Student: How does a nanobody grip a surface where charged side chains lie among exposed hydrophobic ones and bare backbone? That is the problem posed by this desulfoferrodoxin ferrous iron-binding domain-containing protein from Nitrospirota.

The target is MNRLSSRESPSALEQKHVPAIKAPDTVQAGAWFDVRINVGFMQEHPSTPEHWITKIKLLIDGSEAAESEFKKGGITSSNTVLSIKLASNARLEAIEHCNLHGTWISDPVDIKVT

The starting nanobody is EVKLVESGGGLVQPGGSLRLSCAASGSIFGIIFMGWYRQTPGKQRDLVADILNPHSIEYGDSVKGRFTISRDNTKNTVYLQMNSLKPEDTAVYYCYGNDWRNKKYWGQGTQVTVSS

Computed backbone of the complex, before any changes:
Amino acid sequence: MNRLSSRESPSALEQKHVPAIKAPDTVQAGAWFDVRINVGFMQEHPSTPEHWITKIKLLIDGSEAAESEFKKGGITSSNTVLSIKLASNARLEAIEHCNLHGTWISDPVDIKVT
Amino acid sequence: EVKLVESGGGLVQPGGSLRLSCAASGSIFGIIFMGWYRQTPGKQRDLVADILNPHSIEYGDSVKGRFTISRDNTKNTVYLQMNSLKPEDTAVYYCYGNDWRNKKYWGQGTQVTVSS
């Protein structure tokens, strides 16, 4: 499992592969909200028939909650929006798989539930 | 520390146009999503536009087709071209940045007023 190793000077490989999560800081218990996940947090990841992001997984408190699978390179982008609801505070992580460069995980994102 | 500075707000007649700019400075490493929210008194901030790159853009439903967001990473600046403005677009427009850890940074806001 690969992750961001240098926040001040990320490699080109890290810039194209580490997932970024955008979500609200605080949500109401039981209310639906969107989690946006993009691969390539500083540089765009390519999408070609030979080289693309094949899947994105959302983890909630370390457990897999949802997955977007991208079956055809060159025609799918490296992002997804997942609608979820939470009963209590949770920690989100995103995992992605690149068919050439392996599996990468985001830093955690904490969501407060009120 | 991250600083976001908006410019380009003002008073404009219905049907008019404005272009907002937001320059980011300071410890801007890791700011992934940039964009604009707007707020009217007594309401929460609503998404106007959000950009990572030219292929990853989100617009609020009420502004689709009228507003265009763009980003210049060499200047760390995001732009919002607002066309066909309506009185309902009157709001304080906030630049925001969202870093890779989902931390949010906000500008001071710039007033946009659309009225005869």

Tutor: All structures and binding outcomes here come from computation, and none is measured. Numbering runs sequentially along each chain, without an antibody scheme, and residues are the binder's unless marked as the target's. Each mutant is built on and compared with the best design so far, the reference.

Student: Does binding get better or worse with F29->E, L52->H and N102->V?

Tutor: Much worse, by prediction, with no reliable pose. In the reference, F29 rests on the target's R7, P10, F41 and M42, L52 meets target N38, and N102 hydrogen-bonds to the backbone of target A23. Burying a charge or losing that bond could each be costly.

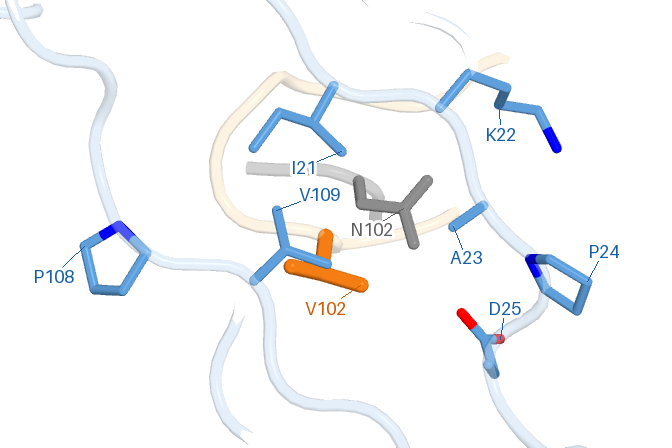
N102->V is shown near target K22, A23 and V109, with the old side chain gray, the new one orange and target residues blue. The close-ups each come from a single predicted structure, whose polar contacts are dashed; some don't hold up in repeat predictions, and the text doesn't count them.

Student: Do N98->W, N102->S and K104->V make it bind better?

Tutor: No, predicted binding falls sharply, and the pose is uncertain. N102 and K104 both bond to the backbone of target A23, and K104 pairs with target D25. Serine is shorter and valine has no polar group, so that anchorage probably suffers.

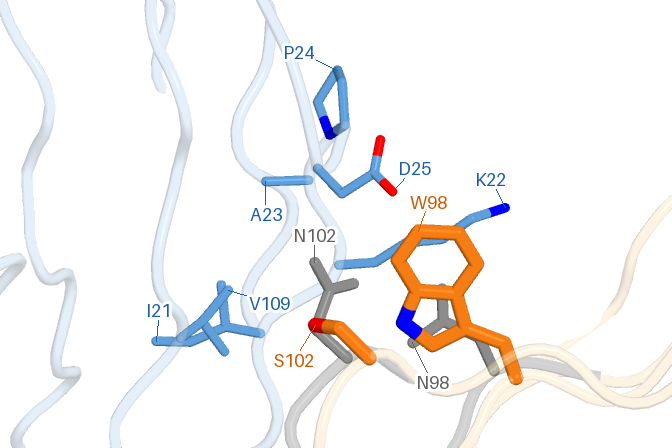
N102->S and N98->W are shown beside target I21 through D25.

Student: Is the combination I32->L, I57->E and W100->K favourable?

Tutor: No, it is predicted to be unfavourable. W100 lies against the target's L4, R7, F41 and D107. Lysine forms a salt bridge with that aspartate but leaves the arginine and phenylalanine, while L32 loses target M42. The ion pair may not repay the lost packing. Position 57 stays peripheral.

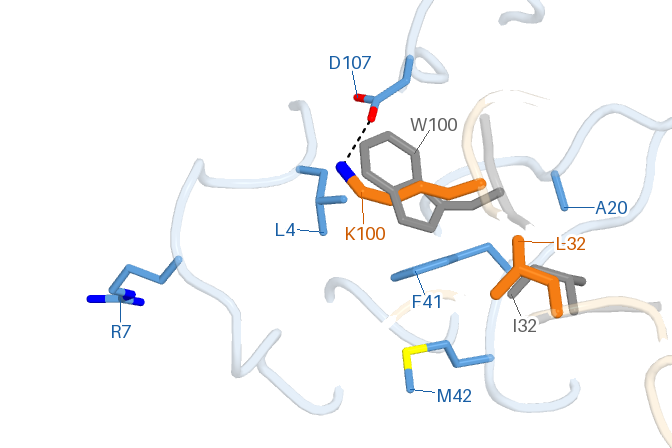
W100->K and I32->L are shown with target L4, R7, F41, M42 and D107.

Student: Would G30->S, W100->L and R101->I compromise the hold?

Tutor: Unlikely; the predicted hold tightens, and this becomes the reference. L100 keeps target F41 and trades the tryptophan's other partners for target V18 and A20, a nonpolar patch that plausibly suits leucine. I101 settles against target R7 and D107, where arginine made little contact. S30 has no steady partner.

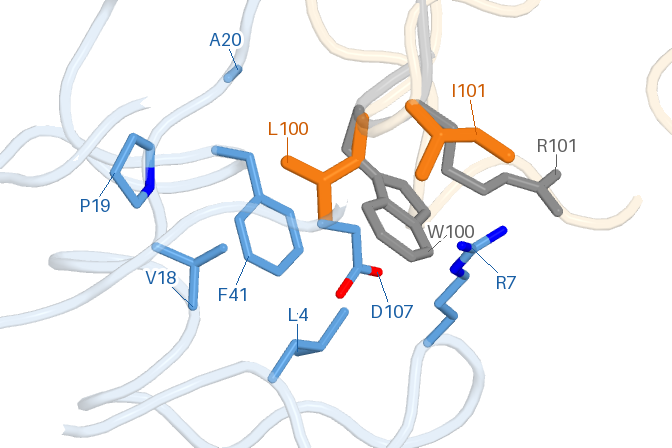
W100->L and R101->I are shown with target R7, V18, A20, F41 and D107.

Student: Should E58->G, N98->K and L100->W count as a gain of binding?

Tutor: No, as a large predicted loss, with no dependable pose. Glycine removes the salt bridge from E58 to target R36, lysine puts a positive charge beside target K22, and tryptophan undoes the leucine. Any of these might contribute.

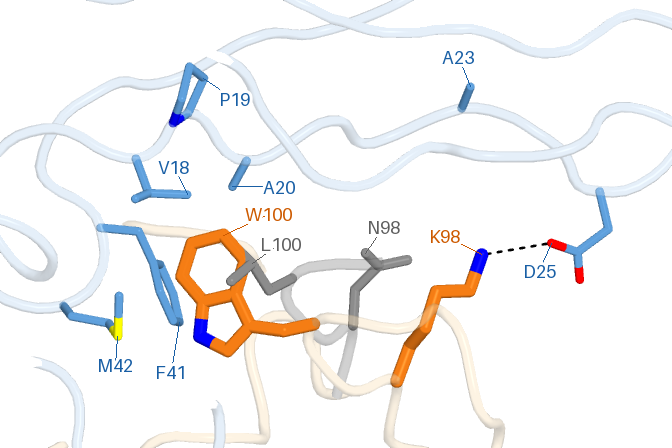
L100->W and N98->K are shown with target V18, A20, D25 and F41.

Student: Is binding better or worse with I32->L, L52->S and D99->L?

Tutor: Most likely far worse; the model cannot place it confidently. I32 touches target F41, and L52 covers target N38, which serine may be too small to do. D99 only grazes the target, so any role it has may lie in shaping CDR3.

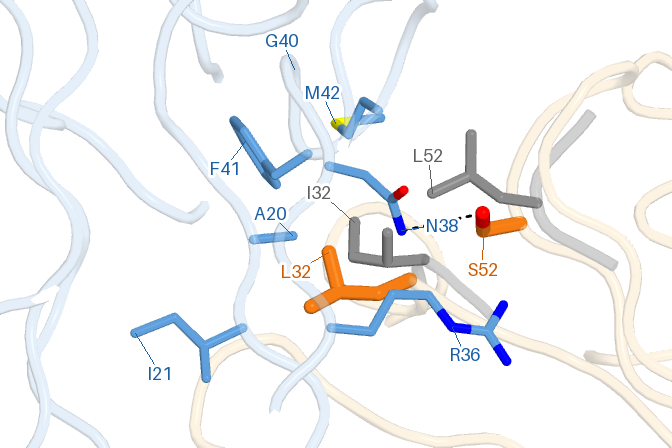
I32->L and L52->S are shown near target N38 and F41.

Student: Does binding improve with I32->Q, S56->Y and D99->T?

Tutor: No, it is predicted to weaken. Y56 gives up serine's hydrogen bonds to target R36 and reaches target S77 and N79 instead, while D50 loses its salt bridge to that arginine. Q32 still meets target F41 and adds target A20, and T99 stays marginal. Disturbance around the arginine is one possible cause.

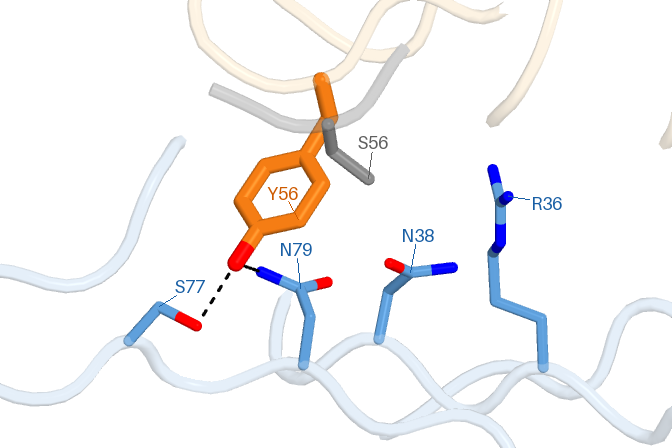
S56->Y is shown with target R36, N38, S77 and N79.

Student: Are D99->Y, L100->V and N102->G favourable together?

Tutor: No, strongly unfavourable in the prediction, which finds no convincing pose. Valine may fall short of the patch leucine covers, and glycine has no side chain to bond with the backbone of target A23.

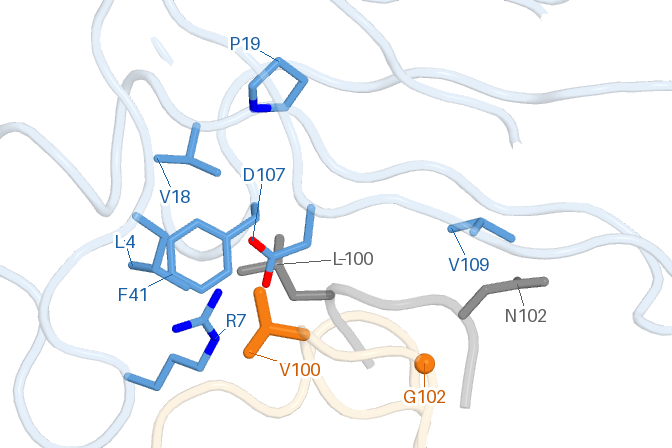
L100->V and N102->G are shown with target V18, F41 and V109.

Student: Would N53->Y, D99->V and L100->D loosen the grip?

Tutor: Yes, probably severely, as no trustworthy pose emerges. Aspartate would bring a charge to the target's V18, A20 and F41, where shedding its water earns little. N53 and D99 hardly touch the target, so their contacts explain little.

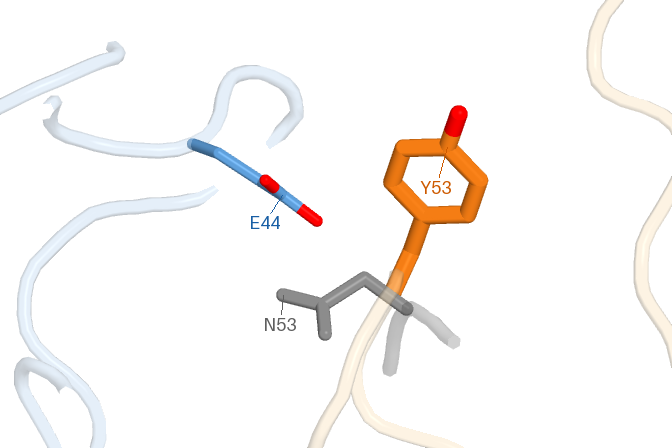
N53->Y is shown near target E44, with the mutant laid onto the earlier design's pose.

Student: Do L52->H, D99->L and N102->S give a gain of binding?

Tutor: No, a large computed loss, again without a settled pose. Leucine's fit against target N38 and asparagine's bond to target A23 are both at stake. Each edit has appeared before, but never alone, so the blame remains shared.

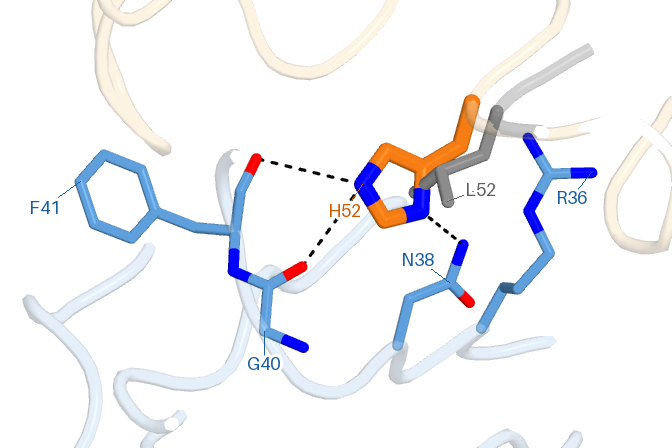
L52->H is shown with target R36, N38, G40 and F41.

Student: Which way does binding go with F33->N, Y96->F and I101->F?

Tutor: Far down, most likely, with the pose unresolved. F33 lies against target K22 and R36, whose long side chains offer a ring good packing that asparagine probably cannot match. Y96 also loses its hydroxyl near that lysine, and position 101 grows bulkier.

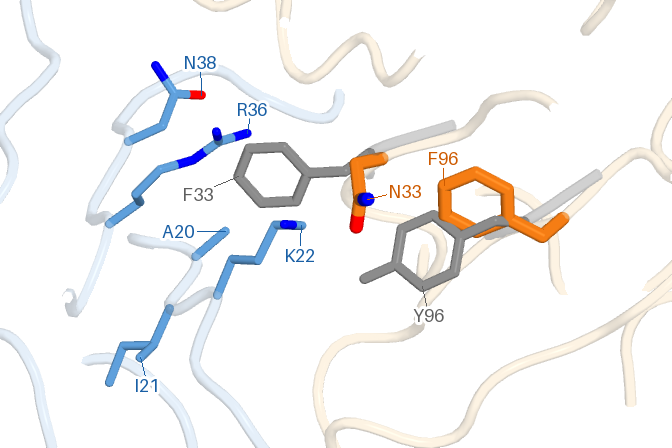
F33->N and Y96->F are shown with target K22, R36 and N38.

Student: Do L52->I, P54->Y and I101->R make it bind better?

Tutor: Yes, predicted binding goes up, and all the edits pass into the reference. Proline has no steady contact, whereas Y54 hydrogen-bonds to the backbone of target G40 and lies along target M42, Q43 and E44. I52 keeps target N38. R101 forms a salt bridge with target D107, despite the like charge of target R7 nearby. The tyrosine's added surface is an appealing explanation, though it is not isolated.

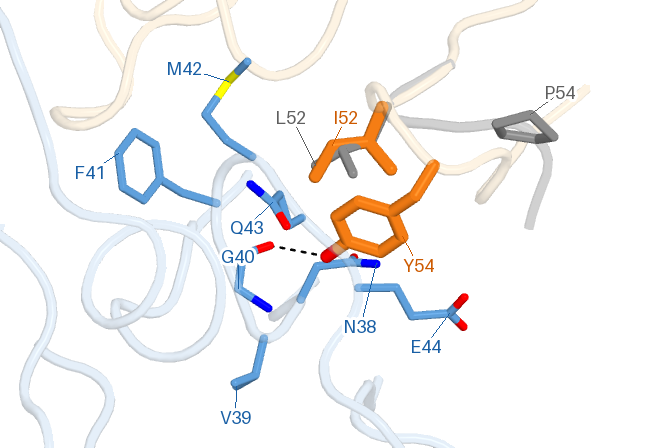
P54->Y and L52->I are shown along target N38 through E44, with the two binders superimposed.

Student: Is it favourable to add F33->W, N53->Y and S56->V?

Tutor: Yes, favourable by prediction, making this the reference. W33 keeps the target's A20, K22, R36 and N38 and adds its I21. Y53 stays against target M42 but loses asparagine's backbone bond there. V56 drops the bonds to target R36 and N38, and D50 loses its bridge to that arginine. Broader ring packing may outweigh those losses. N53->Y also appears in an earlier, poorer mutant, so its companions matter.

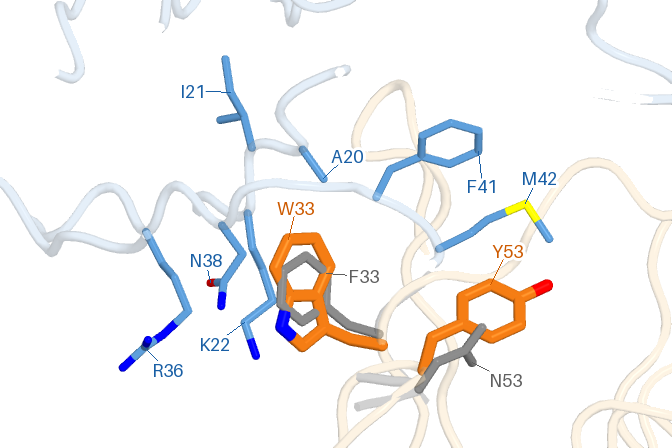
F33->W and N53->Y are shown with target I21, K22, R36, N38 and M42.

Student: Would H55->I, N98->L and L100->F compromise the hold?

Tutor: Yes, the modelled hold weakens greatly. I55 cannot keep histidine's hydrogen bond to target E44, though L98 still meets target K22. F100 leaves target A20 for target L4 and R7, while W33 loses target R36 and N38. The larger ring may shift how the binder sits.

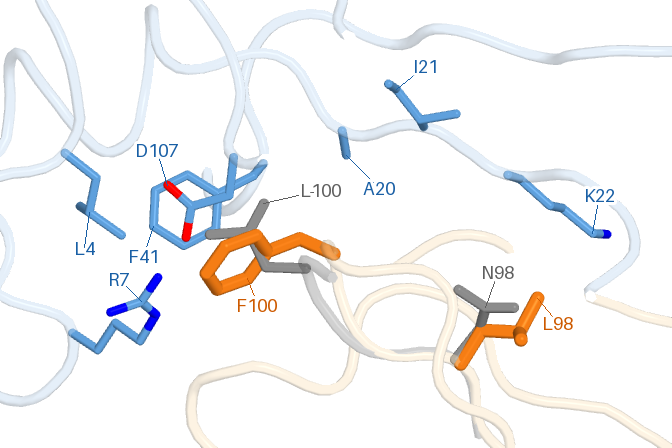
L100->F and N98->L are shown with target L4, R7, A20, K22 and F41.

Student: Should Y54->E, Y96->N and R101->K be considered a gain?

Tutor: No, a predicted loss. E54 has no steady contact, perhaps repelled by target E44, although Y53 takes over much of the vacated site. K101 loses the salt bridge to target D107 yet stays near target R7. N96 gives up only a faint contact.

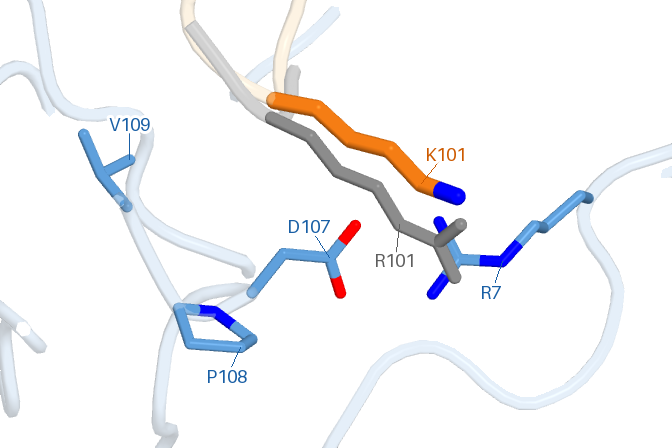
R101->K is shown with target R7 and D107.

Student: Does binding rise or fall with Y54->I, H55->R and L100->W?

Tutor: It most likely falls steeply. I54 loses tyrosine's contacts, while R55 makes a salt bridge with target E44. W100 behaves like phenylalanine, leaving target A20 for target L4 and R7, and W33 again loses target R36. That repetition suggests rings fit poorly at position 100.

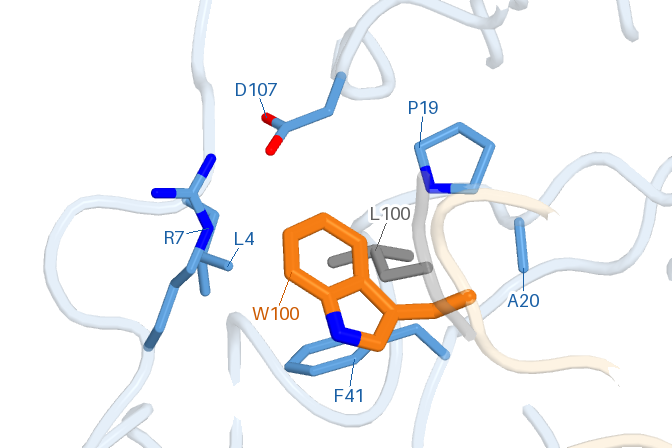
L100->W is shown with target L4, R7, A20, F41 and D107.

Student: Do S30->T, I32->L and K104->R strengthen binding?

Tutor: No, it is predicted to be much weaker. K104 bonds to the backbone of target A23 and rests on target P24 and D25. Arginine loses all this and sits near the positive target K22, so keeping the charge is apparently not enough. L32 still meets target F41, and T30 only brushes the target.

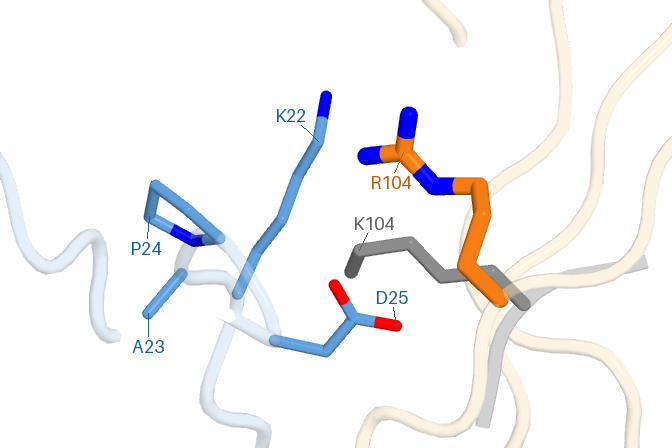
K104->R is shown beside target K22, A23, P24 and D25.

Student: Are Y53->N, Y54->I and N102->R favourable?

Tutor: No, highly unfavourable by prediction, with no credible pose. The rings against target M42 both go, and arginine may be too long for asparagine's place between target A23 and V109.

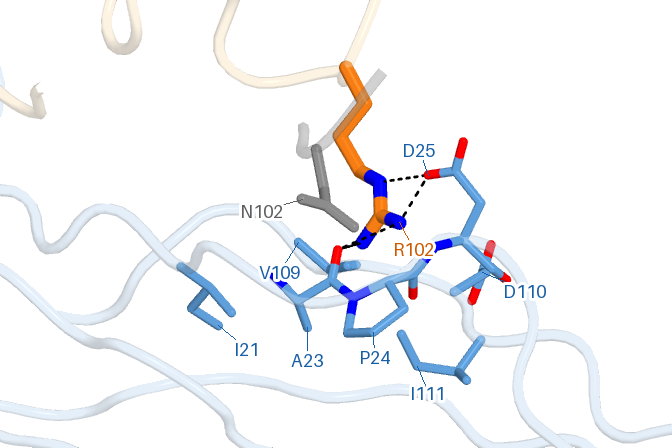
N102->R is shown with target A23, P24, D25 and V109.

Student: Which design comes out best, and what does this target want?

Tutor: The best carries G30->S, F33->W, L52->I, N53->Y, P54->Y, S56->V and W100->L. It has a confident modelled interface and is predicted to bind far better than the start.

Its sequence is EVKLVESGGGLVQPGGSLRLSCAASGSIFSIIWMGWYRQTPGKQRDLVADIIYYHVIEYGDSVKGRFTISRDNTKNTVYLQMNSLKPEDTAVYYCYGNDLRNKKYWGQGTQVTVSS

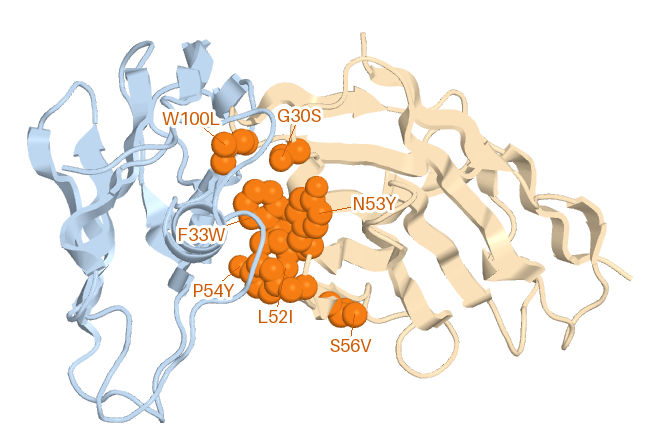
The final complex is shown with the target pale blue, the binder pale orange and side chains that differ from the start as orange spheres.

Tutor: Since the edits come in groups, each preference is an inference. The predictions favor a large ring at 33 across target K22, R36 and N38, and tyrosines at 53 and 54 along target G40 through E44. They favor medium aliphatic side chains: I32 on target F41, isoleucine or leucine at 52 on target N38, and L100 on target A20 and F41.

Around that packing, they favor keeping N102 and K104 for the backbone of target A23, D50 for target K22, H55 for target E44 and R101 for target D107. They disfavor rings or charges at 100, small polar residues at 33 or 52, and replacing Y54, N102 or K104. Every mutant that alters D99 also fares worse, which its sparse contacts do not explain.